# Designing a minibinder against a DUF1795 protein

The target is a bacterial DUF1795 domain-containing protein.

Target sequence: MKKITIISALVAASLLLGACDKTKAADTGQSERYAAPFGLTWGMTEEALVPRLGSPSETDNSEYVCPLTKVTSKTFSGGLNEAGEYEFRFLPQYGQPDFSGLVGIGYFYSTDDEAAYQTLLKELQHNLEAEYGKPSILESKKADEEHFIYKSEENEISLFVMMRNARFYISLDYSYFPKEHQVSLKNNIQKIKETCIKQRGE

Starting minibinder: MPVRIEFFVEPGQTLDEVLRSLYSEFRDTFSVVDDEDDIRSLFSEVNAETTLIPLLAAAGNLDDLNELIRR

All structures and binding outcomes described here are computed predictions, not measurements.

## 1. R27E

R27E, in the binder's first helix, is expected to enhance affinity. The arginine forms a salt bridge with target E145, hydrogen-bonds to the backbone of target L138 and E139, and lies against target S140 and F160. Glutamate keeps the S140 contact and bonds to the backbone of target K141 instead. Its fit against this loop may outweigh the cost of sitting near the like-charged E145. This variant becomes the current lead.

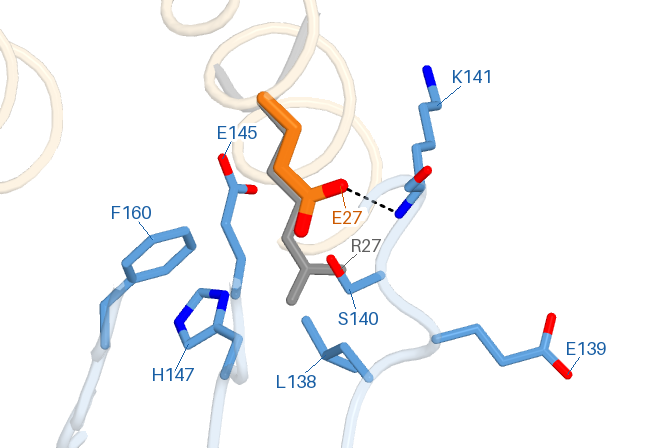
R27E near target S140, K141 and E145, with the old side chain in gray, the new one in orange and target residues in blue. Here and below, any dashes link polar atoms that lie close in one sampled model; the text goes by what most predictions agree on, which may be fewer bonds.

## 2. Y23F

The modelled interaction gets weaker with Y23F, also in the first helix. Both rings rest against target L138, H147 and I149, but phenylalanine lacks the hydroxyl that bonds to target E156. That loss is the likely cause, and tyrosine stays.

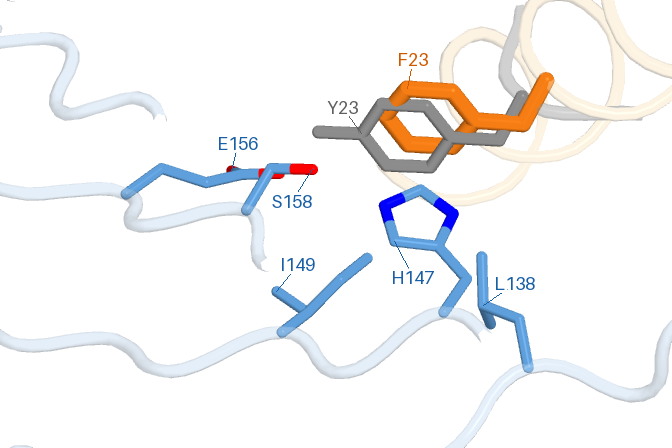
Y23F beside target L138, H147, I149 and E156.

## 3. E27L

E27L is predicted to be strongly deleterious. Leucine reaches target F160 but gives up the contact with target S140 and the hydrogen bond to the target K141 backbone. A nonpolar contact seems a poor replacement for this polar attachment to the loop, so the current lead keeps E27.

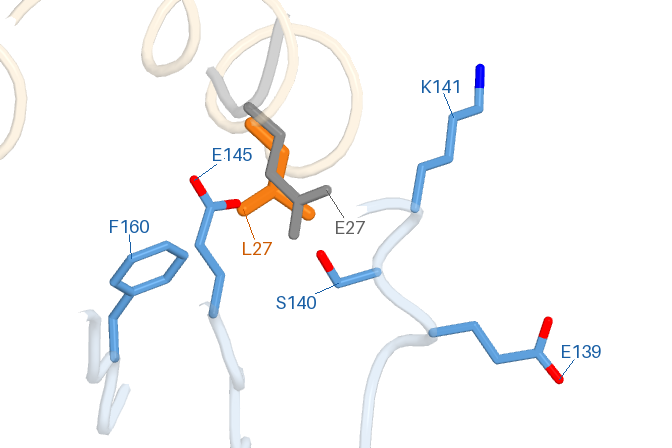
E27L with target S140, K141, E145 and F160.

## 4. E27K and R71I

This step pairs E27K with R71I, at the binder's C-terminus, and the modelled interface deteriorates sharply. In the current lead, E27 bonds to the target K141 backbone and R71 lies against target I197. The variant cannot be placed reliably, so its contacts are unknown. Lysine's side chain cannot accept a hydrogen bond as glutamate's can, but either substitution could be responsible. Both are dropped.

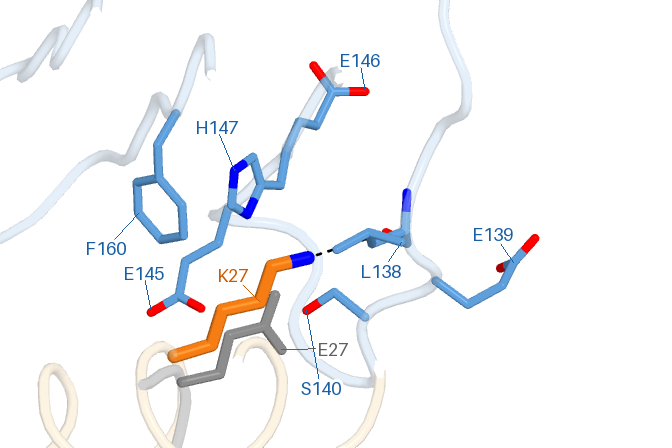
E27K near target E139, S140, E145 and F160.

## 5. E36V and P54I

Together, E36V and P54I in the second helix are expected to reduce affinity greatly. Binder E36 lies against target F108 and Y169, hydrogen-bonds to target S110 and pairs with target R167, while binder P54 touches target F177. Valine cannot supply either polar interaction. However, the variant's binding position is uncertain and the two effects cannot be separated. Neither substitution is kept.

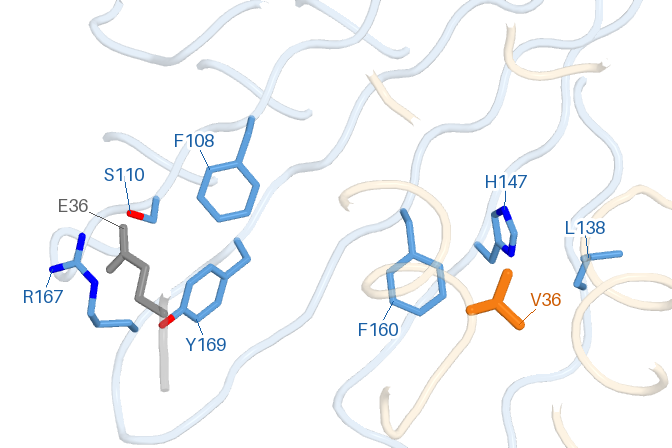
E36V, with the variant laid onto the earlier design's pose, among target F108, S110, R167 and Y169.

## 6. T50F

With T50F in the second helix, the modelled interaction gets much weaker. Threonine sits against target E156, whereas phenylalanine only grazes target S175. Elsewhere, binder F43 loses its contact with target M162. The large ring apparently finds no pocket and may disturb how the helix sits, so T50 remains.

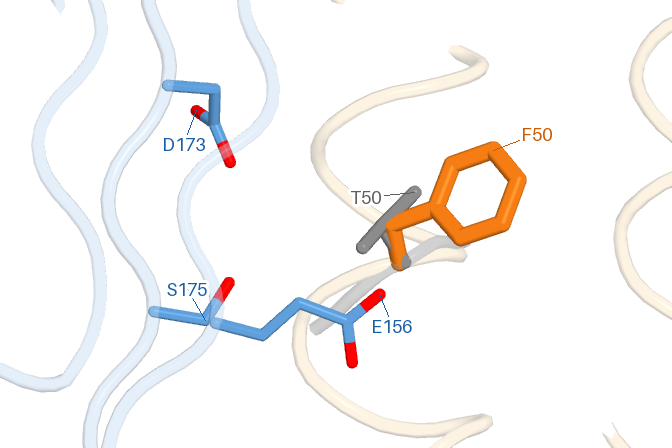
T50F alongside target E156, D173 and S175.

## 7. Y23G and L55M

Combining Y23G in the first helix with L55M in the second is predicted to be highly deleterious. Glycine loses the tyrosine's contacts with target L138, H147, I149 and E156, and it also tends to destabilize helices. Methionine keeps the leucine's contact with target F177 and adds target V103. Removing the tyrosine is the more plausible cause, although this step does not isolate it. The pair is discarded.

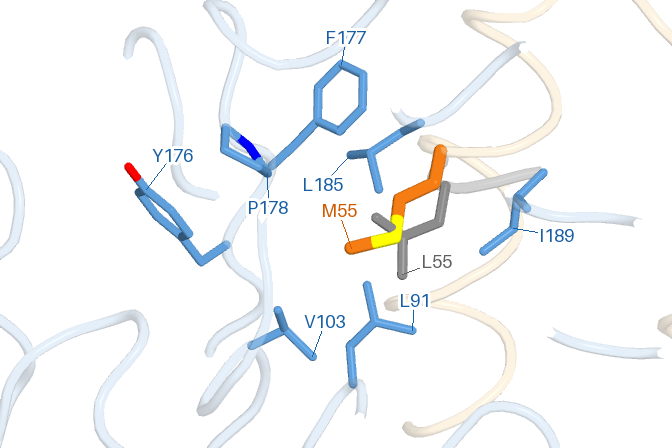
L55M among target V103, F177, P178 and L185.

## 8. N47K

The modelled interface deteriorates markedly with N47K, midway along the second helix. Like asparagine, lysine hydrogen-bonds to target S171 and touches target D173, and it also reaches target G106. These contacts do not explain the loss, though a long, charged side chain may be hard to accommodate against the target's strands. The current lead keeps N47.

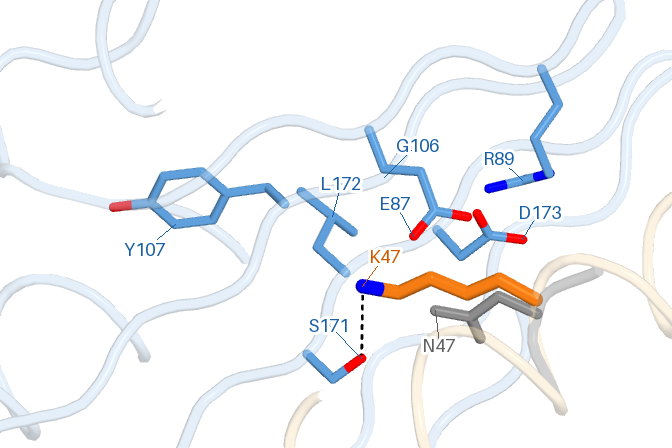
N47K with target R89, G106, S171 and D173.

## 9. D16E

D16E, in the first helix, is expected to reduce affinity. Aspartate forms a salt bridge with target K151, while glutamate makes no lasting contact with the target. The charge is unchanged, so the extra methylene probably puts the carboxylate out of position. The substitution is not adopted.

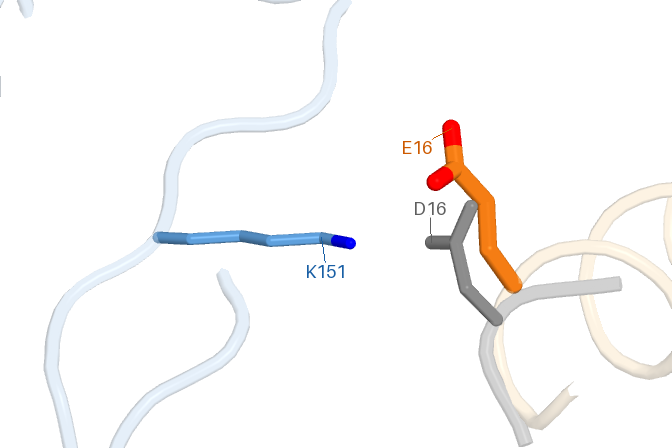
D16E and target K151.

## 10. F30E

F30E, late in the first helix, is predicted to be neutral. The phenylalanine lies against target E145, M162 and R164. Glutamate trades this packing for a salt bridge with R164, but comes close to the negative E145. Gains and losses may cancel, and the binder's backbone hydrogen bond to R164 survives. The current lead is unchanged.

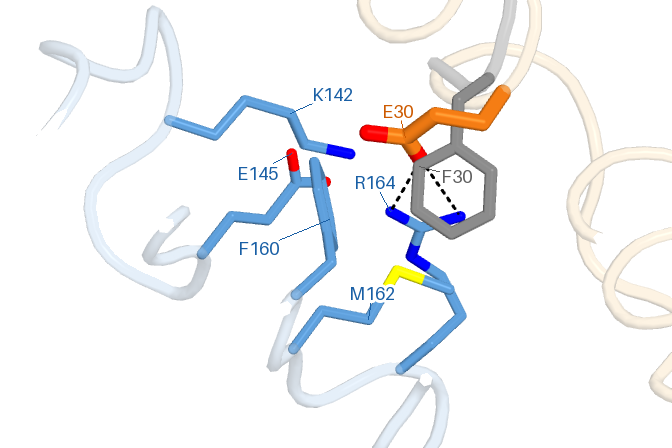
F30E near target E145, M162 and R164.

## 11. F30V

With F30V, the modelled interaction is about as strong as before. Valine retains the contact with target M162 and the backbone hydrogen bond to target R164, although it covers less of the target than phenylalanine. An aromatic ring therefore seems unnecessary here, but valine brings no gain and is not carried forward.

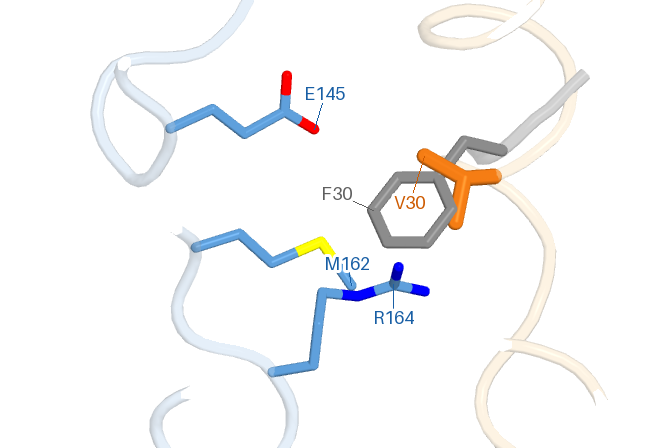
V30 replacing F30 (F30V) beside target E145, M162 and R164.

## 12. N47E

N47E is expected to reduce affinity substantially. Glutamate preserves the hydrogen bond to target S171 and gains a salt bridge with target R89, but it also approaches the acidic target residues E87 and D173. Repulsion may contribute. Since lysine also fares badly, the broader inference is that this site of mixed charges suits a compact, neutral, polar residue. Asparagine stays.

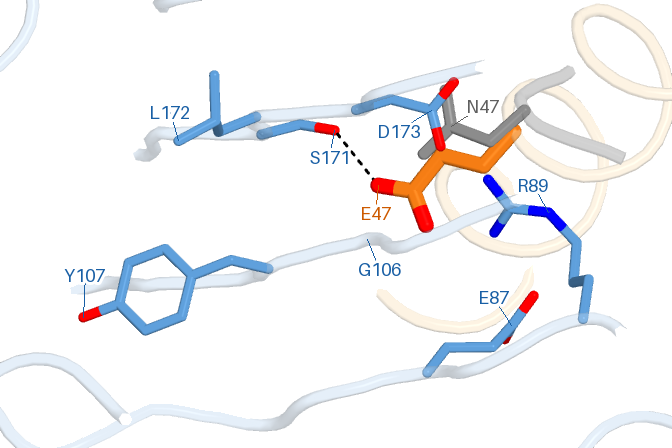
N47E among target E87, R89, S171 and D173.

## 13. L55F

The modelled interface deteriorates with L55F. The ring keeps leucine's contact with target F177 and extends to target V103, P178 and L185, so the local contacts do not account for the result. Farther away, binder I39 loses target R164 and binder A48 loses target Y64. Touching more of the target locally need not improve the whole interface, and L55 is retained.

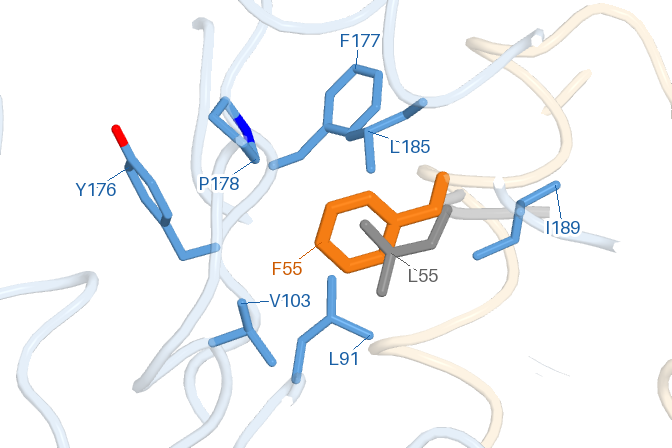
L55F with target V103, F177, P178 and L185.

## 14. P54F and N61M

When P54F in the second helix is combined with N61M in the third, the modelled interface improves. Proline touches only target F177, whereas phenylalanine also reaches target E156 and S175. Binder N61 has no stable partner, but methionine lies against K186 and I189 on a target helix. Binder L55 also shifts from target F177 to target V103 and P178.

Both substitutions add nonpolar surface, and replacing proline may ease strain in the helix. Neither is tested alone, so the gain belongs to the pair. Both join R27E in the current lead.

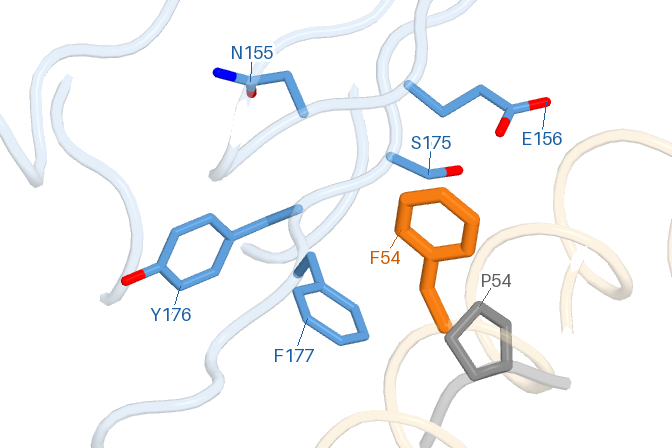
P54F beside target E156, S175 and F177.

## 15. F30L

F30L is predicted to be beneficial. In the current lead, F30 touches target F160 and M162 and bonds through its backbone to target R164, and leucine does the same. Elsewhere, binder D34 gains a hydrogen bond to target N165 and binder M61 reaches target Q190, while binder D16 loses its salt bridge with target K151.

The local contacts offer no clear explanation. Leucine may combine a good nonpolar fit with a strong preference for helices, though glutamate and valine were tested on an earlier lead. F30L is carried forward.

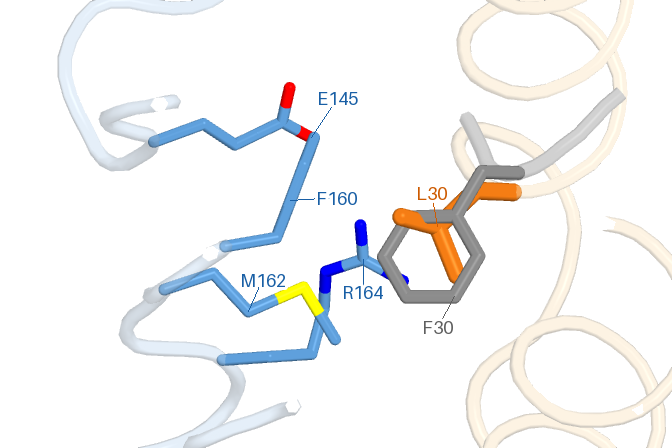
F30L near target F160, M162 and R164.

## 16. R70E

Expected affinity is essentially unchanged by R70E, in the binder's C-terminal tail. The arginine makes a backbone hydrogen bond to target R200, although their positive charges lie close together. Glutamate removes that repulsion and rests against R200, but the hydrogen bond disappears. These effects may offset each other, and R70 stays.

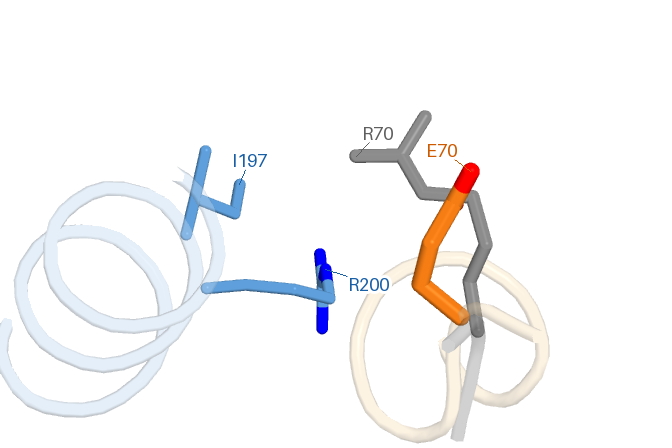
R70E with target I197 and R200.

## 17. S24E

S24E, in the first helix, is predicted to be neutral. Serine hydrogen-bonds to target K141, while glutamate only brushes it, and binder E27 also loses its packing against that lysine. The serine's bonds appear to contribute little overall, and a nearby opposite charge does not guarantee a salt bridge. The current lead keeps S24.

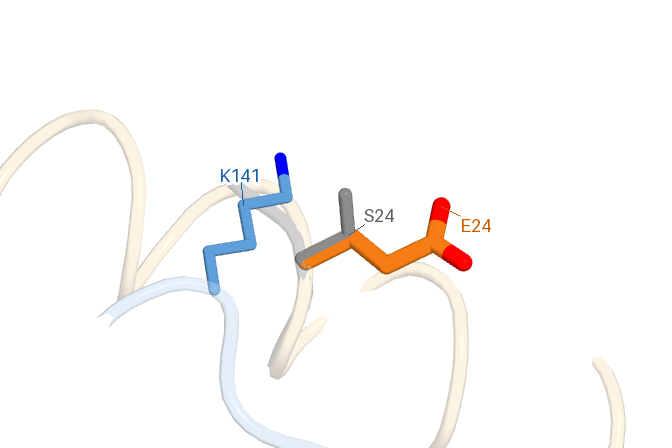
S24E next to target K141.

## 18. D16E

Applied to the updated lead, D16E leaves the modelled interaction about the same. Glutamate again finds no lasting partner, but aspartate now makes only marginal contact with target K151. Unlike in step 9, there is no salt bridge to lose, which probably explains the different outcome. D16 is retained.

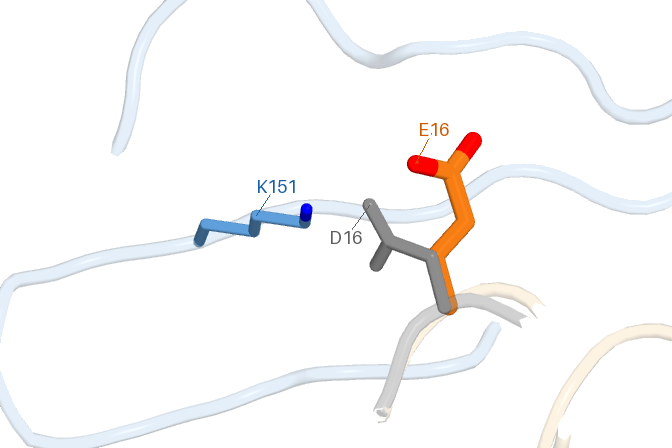
D16E shown with target K151.

## The final design and what the target favors

The best design is the one from step 15, carrying R27E, F30L, P54F and N61M. Its predicted binding is far better than that of the starting design, and its interface is modelled with confidence.

Final sequence: MPVRIEFFVEPGQTLDEVLRSLYSEFEDTLSVVDDEDDIRSLFSEVNAETTLIFLLAAAGMLDDLNELIRR

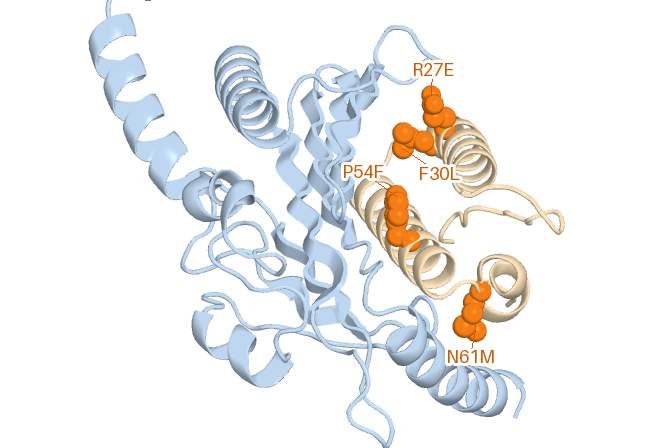
The final complex, with the target in pale blue, the binder in pale orange and the side chains that differ from the start as orange spheres.

In the binder's first helix, the predictions favor tyrosine at 23, against target L138 and H147, and glutamate at 27, where it bonds to the target K141 backbone. Position 30 tolerates varied side chains, all preserving the backbone bond to target R164, with leucine preferred beside target F160 and M162.

The second helix carries much of the modelled interface. Binder E36, I39, R40 and F43 gather around target F108, with the two charged residues pairing with target R167 and E85, while binder T51 bonds to target R89 and S175. None of these positions is varied alone, so their roles are inferred from the structure. Single substitutions support a compact, neutral hydrogen-bonding residue at 47, a small residue at 50 and leucine over phenylalanine at 55. Phenylalanine at 54 and methionine at 61 are favored as a pair, adding nonpolar contact around target F177 and I189.

The predictions argue against long charged side chains at binder position 47, a bulky ring at 50, leucine at 27 and removal of the hydroxyl at 23. They show little response to glutamate at 24 or 70, and they prefer aspartate to glutamate at 16 only when it forms a salt bridge with target K151.